Designing a minibinder against hemolysin XhlA

A tryptophan near the C-terminus of the target, hemolysin XhlA from Eubacteriales, was the landmark of a long, mostly helical site rich in leucine and alanine. The starting binder was a two-helix minibinder of 83 residues.

Target sequence: MTDEEIAVKLTVLEQETKSAKHRLDDLEVQNQAIQDLALSVRELTINMTRMMEEQEKQGQDIDTLKAVPGKNWGAVKKALFNAFLGSLGTAVGAALLWLLKQS

Starting binder: SPEEERRILEEAREALEALASSLREAIRNGRRYVREVEKAERASGGDPSLRRDAEGGKRNVREAEEDLRRAEALLRRNAELAA

In silico complex, binder last:
Amino acid sequence: MTDEEIAVKLTVLEQETKSAKHRLDDLEVQNQAIQDLALSVRELTINMTRMMEEQEKQGQDIDTLKAVPGKNWGAVKKALFNAFLGSLGTAVGAALLWLLKQS
Amino acid sequence: SPEEERRILEEAREALEALASSLREAIRNGRRYVREVEKAERASGGDPSLRRDAEGGKRNVREAEEDLRRAEALLRRNAELAA
């Protein structure tokens, strides 16, 4: 093997090593960013769960507003509040399923 | 593995889109609740109990709007990671 052949092989190996290192660095950065995304989804889910618990307490008080004249207020108010609460539950459920898949 | 990361990001996108869609529905319902309570408050001549209910509903809507903004930001971040 000549000195010229060795020099070419070393240059090729050096270029391949740099390329492989860049790909590994990119994968590590992406893996960390995906972990950060999962933490953010978890934090959002916790906040939404707390909001649902607070809303459920408000729902227990809705029946006290029957006194509004000329309107079937209790039924309308209960239906609107239940729709709000149901939508939150669906949102939390979707987030929880994804978080469980990540564990 | 890059294939697993791609799958995780796709599933996250689907979950975040469902979450955002449900939040938009919750906001619509919450705004409607507030409008009906405020209407009842005016008809009652300013009943303090109805005023408190309207204020609570507005807080709930604002919290849901903040959560929606966070979900939309996470969707943008997800798209950046998937590119």

Nothing here was measured: the structures and the effects on binding were computed, and are best read as plausible estimates. Every substitution was made in the binder and compared with the reference, meaning the best design up to that point.

1. Leu19Ile altered a helix 1 residue that rested against the target's Leu44, Met48 and Ala91. The design came out ahead in the prediction and became the reference. Ile19 kept Met48 and Ala91 and exchanged Leu44 for Ala95, while the binder's Asn29 gained a hydrogen bond to the backbone of target Ala83. Isoleucine branches closer to the backbone than leucine, which may have seated the helix more comfortably on this nonpolar surface.

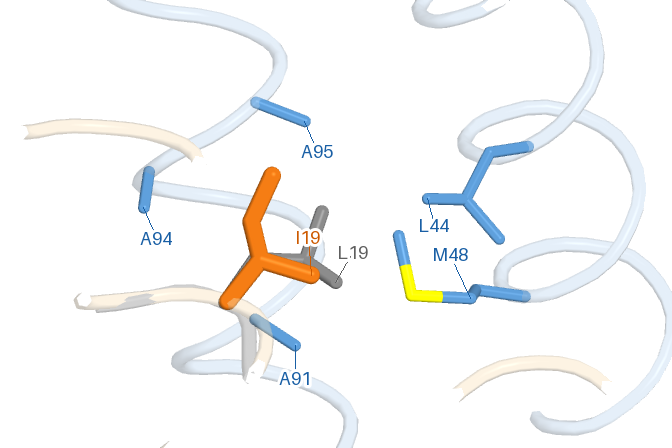
Leu19Ile, with the old side chain in gray, the new one in orange, and target residues including Leu44, Met48, Ala91 and Ala95 in blue. These views use one predicted model apiece and draw its polar contacts as dashes; the discussion ignores those that don't recur across predictions.

2. Ser22Met replaced a small helix 1 side chain lying against the target's Thr90 and Ala91. The result was a large predicted loss. The binder shifted, with Met22 meeting target Met48 and Leu88, and its Ala15 and Ile19 left target Trp98 and Ala91, respectively. The long side chain probably could not fit where serine had, and found new partners at the expense of existing ones.

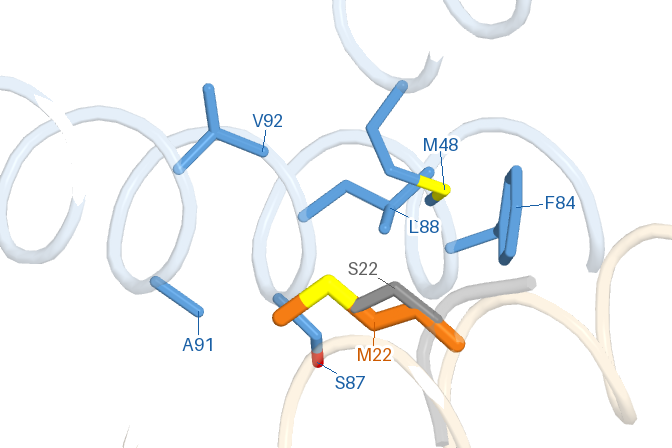
Ser22Met near target Met48, Leu88 and Ala91, with the old binder overlaid on the new pose.

3. Val37Phe enlarged a helix 1 residue that touched the target's Lys77. Predicted affinity was about the same, so valine stayed. The ring lay against target Gln58, Asp61, Ile62 and Leu65 in a shifted pose, and the binder's Ala12 lost target Trp98. The new packing seems to have been offset by what the move gave up.

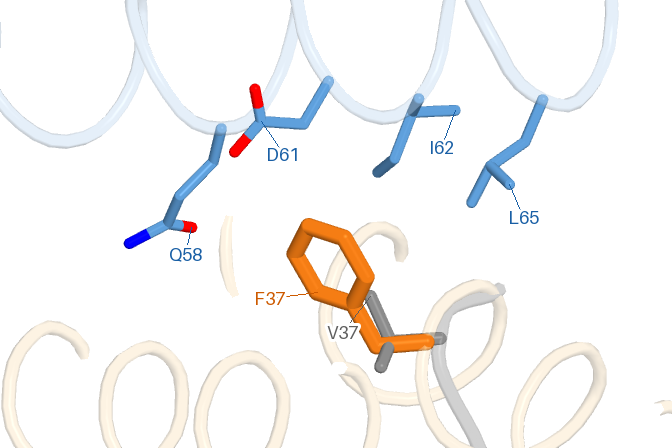
Val37Phe with target Gln58, Asp61, Ile62 and Leu65, the old binder superimposed on the new pose.

4. Glu63Gln removed the charge from a helix 2 residue that formed a salt bridge with the target's Arg50 and leaned on its Met51. The design scored level with the reference and was set aside. Gln63 kept the Met51 contact without the salt bridge, and the binder's Arg70 picked up target Leu44. The ion pair apparently contributed little on balance, as is common where water competes for the charges.

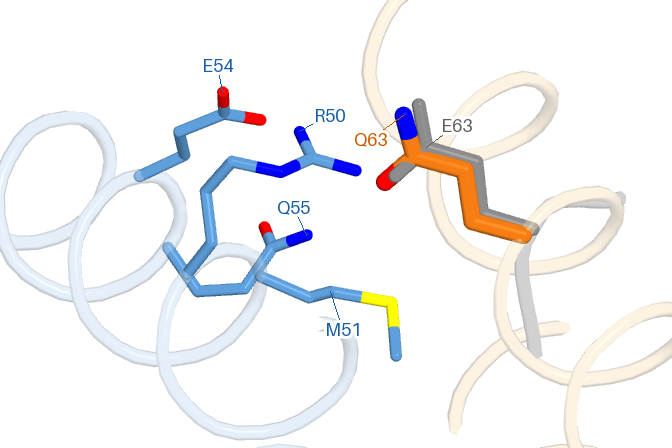
Glu63Gln beside target Arg50, Met51, Glu54 and Gln55.

5. Asp53Met put a nonpolar chain in place of a helix 2 aspartate that was salt-bridged to the target's Lys77. The prediction hardly moved, and the reference stood. Met53 reached target Ile62 and Leu65, but the binder's Asn29 lost its hydrogen bonds to target Ala83 and Ser87. Added hydrophobic contact and lost polar bonds may have cancelled out.

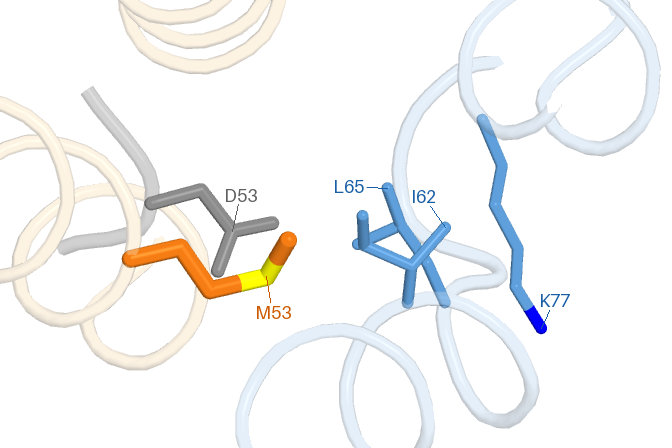
Asp53Met with target Ile62, Leu65 and Lys77.

6. Ile8Phe changed a residue early in helix 1 that only grazed the target's Ile34, Trp98 and Gln102. There was no clear predicted gain or loss, so Ile8 remained. Phenylalanine made fuller contact with those same residues, yet the binder's Pro2, Glu5 and Ala26 lost contacts of their own. Filling this space perhaps only redistributed packing along the helix.

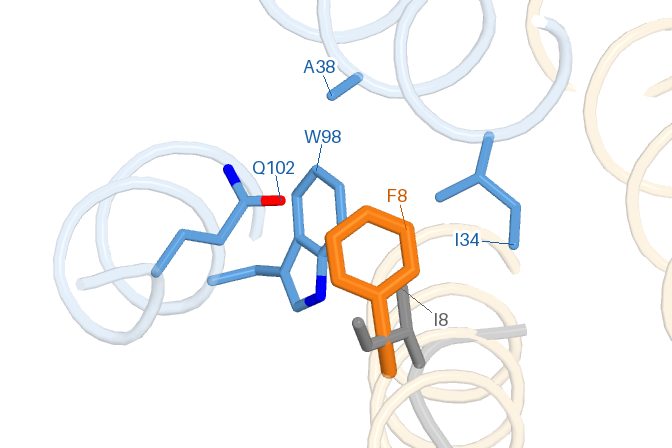
Ile8Phe among target Ile34, Ala38, Trp98 and Gln102.

7. Asn29Pro replaced a helix 1 residue that sat against the target's Ala83 and Phe84 and hydrogen-bonded to Ser87 and the Ala83 backbone. It was predicted to impair binding and was dropped. Pro29 retained only a contact with Ala83, and the binder's Tyr33 came away from target Phe81. Proline cannot donate hydrogen bonds and tends to bend a helix, and either effect could account for the loss.

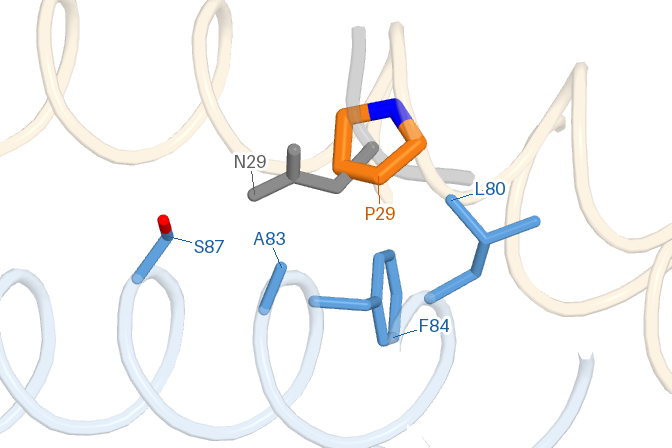
Asn29Pro facing target Leu80, Ala83, Phe84 and Ser87.

8. Arg32Asn shortened a helix 1 side chain that lay on the target's Leu80. This design finished about even with the reference in the prediction and was not kept. Asn32 scarcely reached Leu80, and no other contacts changed, suggesting that neither the arginine's charge nor its reach mattered much.

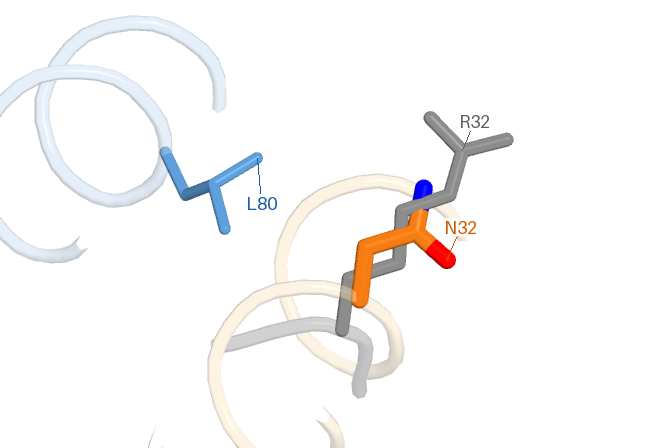
Arg32Asn next to target Leu80.

9. Ser22Leu placed a branched hydrophobic residue where serine contacted the target's Thr90 and Ala91. Predicted affinity was far lower. Leu22 merely brushed target Met48, the binder's Ile19 and Ala26 lost target Ala91 and Leu88, and its Asp53 ended up near the like-charged target Asp61. Together with the methionine result, this suggested that position 22 had little room for bulk, however nonpolar the surroundings.

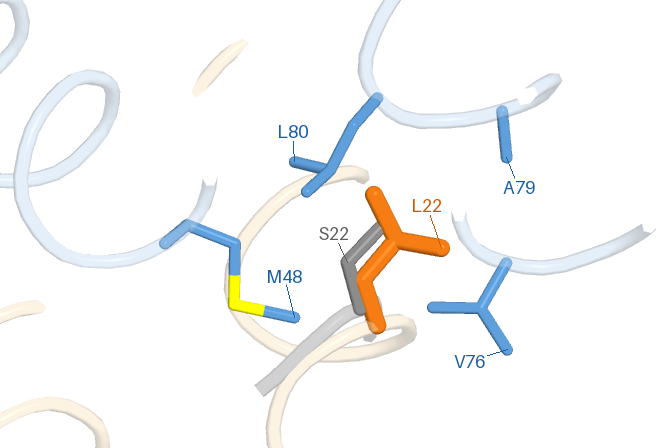
Ser22Leu with target Met48, Val76, Ala79 and Leu80, the old binder overlaid on the new pose.

10. Ala71Trp introduced an indole ring on helix 2, where alanine made only glancing contact with the target's Leu44. The design came out far behind in the prediction. The binder could no longer be placed reliably, so there were no trustworthy new contacts to interpret. A reasonable guess is that the gap beside alanine was much too small for tryptophan.

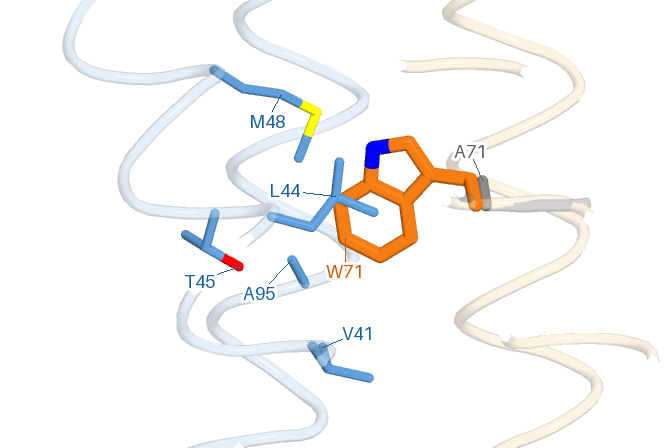
Ala71Trp laid onto the earlier design's pose, near target Val41, Leu44, Thr45 and Met48.

11. Asp67Phe exchanged a helix 2 carboxylate, which lay against the target's Leu44 and Met48, for an aromatic ring. This brought a predicted gain, and the design became the reference, carrying Leu19Ile/Asp67Phe. Phe67 kept both neighbors and added target Asn47, Met51 and Leu88. Burying a charge against leucine and methionine is costly, so the ring probably removed that penalty while covering more nonpolar surface.

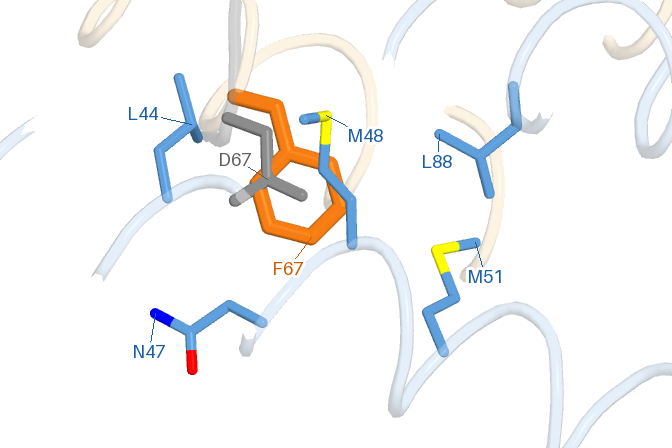
Asp67Phe among target Leu44, Asn47, Met48, Met51 and Leu88.

12. Ala40Gly removed a helix 1 methyl group that touched the target's Trp73. Predicted binding was essentially unchanged, and alanine was retained. Gly40 had only marginal contact with target Val68 and Trp73, while the binder's Leu50 gained a contact with that tryptophan and may have compensated.

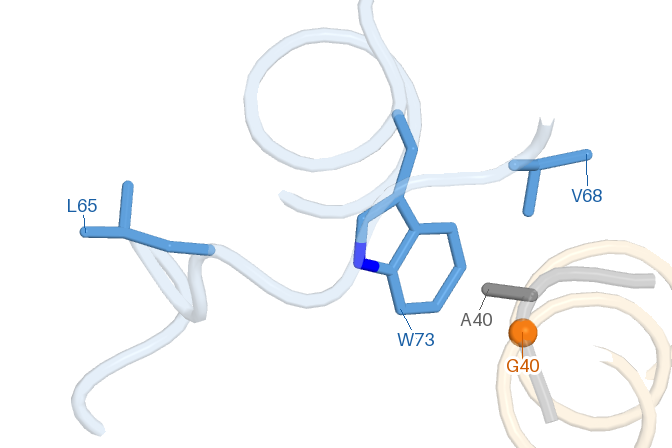
Ala40Gly near target Leu65, Val68 and Trp73.

13. Leu9Val trimmed a helix 1 side chain resting on the target's Ile34. It scored neither clearly above nor below the reference and was not carried forward. Val9 just skimmed target Leu27, which implied that the leucine's contact with Ile34 was dispensable in this design.

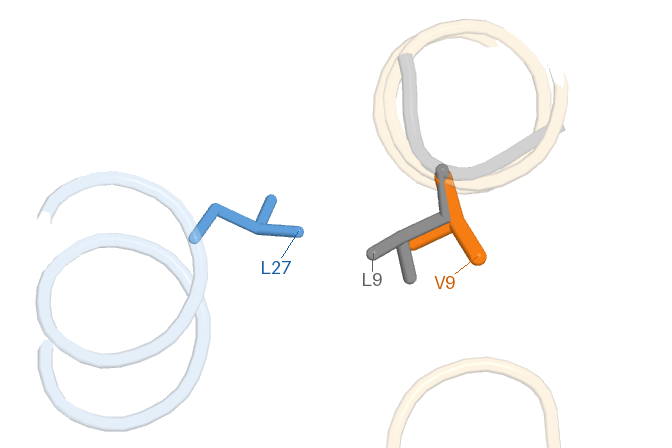
Leu9Val beside target Leu27, with the old binder superimposed on the new pose.

14. Tyr33Ile swapped out a helix 1 aromatic residue that spanned the target's Lys77, Leu80 and Phe81. The substitution was predicted to impair binding severely. Ile33 reached only Leu80, and the binder's Val37 also lost target Lys77. The long, flat tyrosine likely bridged this patch in a way that a shorter, branched side chain could not.

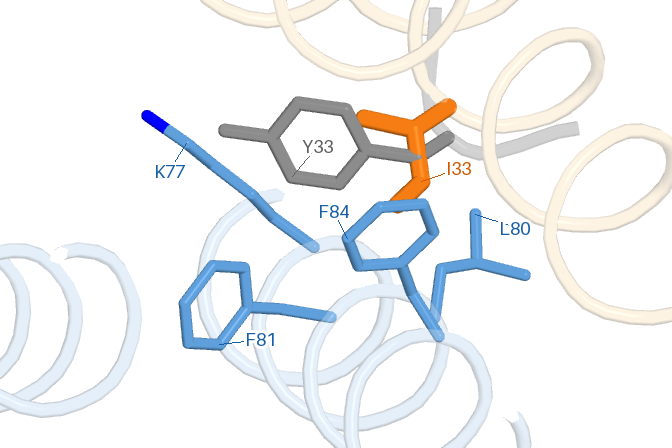
Tyr33Ile with target Lys77, Leu80, Phe81 and Phe84.

15. Glu11Thr changed a helix 1 residue at the fringe of the target's Trp98 and Lys101. Predicted affinity held steady, as did the reference. Thr11 formed a hydrogen bond to Trp98, while the binder's Pro2 lost target Leu27. A hydrogen bond at the edge of an interface may do little more than replace one to water.

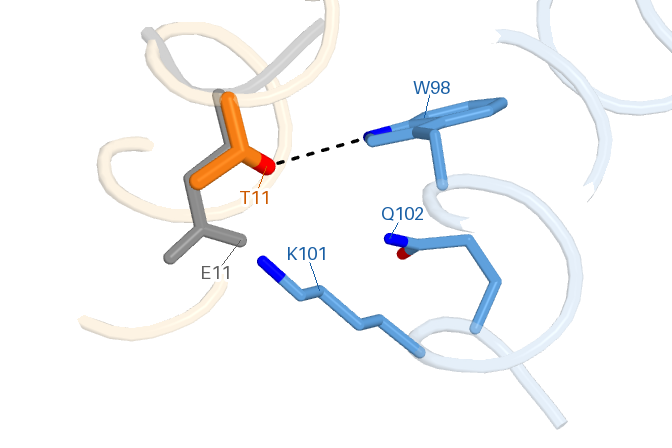
Glu11Thr near target Trp98, Lys101 and Gln102.

16. Ala12Asn added an amide on helix 1 where alanine sat against the target's Trp98. The design scored above the reference in the prediction and replaced it. Asn12 hydrogen-bonded to target Gln30, Asn31 and Trp98 and touched Ile34. The pose shifted, and the binder's Glu5 gained a salt bridge with target Arg23. An amide can both donate and accept hydrogen bonds, which probably suited this polar cluster, although the repositioning may also have contributed.

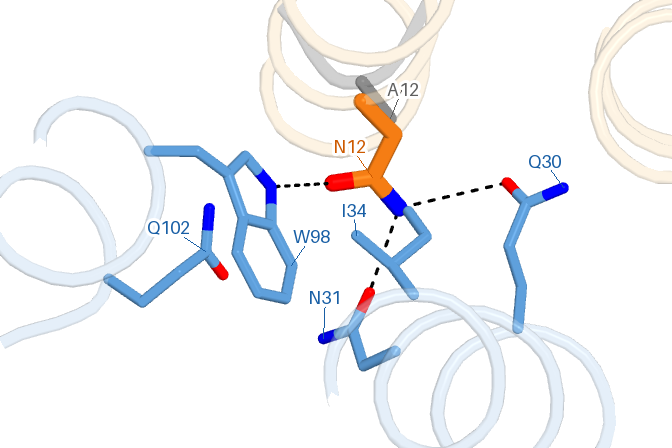
Ala12Asn with target Gln30, Asn31, Ile34 and Trp98, the old binder overlaid on the new pose.

The best design overall was Ala12Asn/Leu19Ile/Asp67Phe. It came out far ahead of the starting binder in the prediction, and its interface was modelled with confidence.

Final binder: SPEEERRILEENREALEAIASSLREAIRNGRRYVREVEKAERASGGDPSLRRDAEGGKRNVREAEEFLRRAEALLRRNAELAA

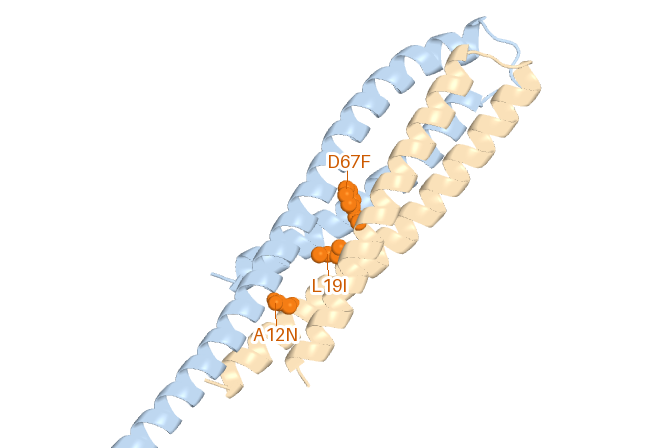
The final complex, with the target in pale blue, the binder in pale orange and the side chains of Ala12Asn/Leu19Ile/Asp67Phe as orange spheres.

For this target, the predictions favored an amide at binder position 12, facing the target's Gln30, Asn31 and Trp98, and isoleucine over leucine at position 19, near target Ala95. At position 67 they preferred a hydrophobic ring to a carboxylate. In the final pose that ring lay on target Leu37, Ser40, Val41 and Leu44, so its neighbors had changed but remained mostly nonpolar. They also favored keeping a small residue at 22 against target Thr90 and Ala91, a hydrogen-bonding asparagine at 29 for target Ala83 and Ser87, and an aromatic residue at 33 over target Leu80 and Phe81.

The changes to avoid, by the same predictions, were bulk at binder positions 22 and 71, proline at 29 and a shorter aliphatic side chain at 33. The substitutions tried at 8, 9, 11, 32, 37, 40, 53 and 63 made little difference, even when they added contacts. The predictions rewarded side chains that matched the local space and polarity of the target.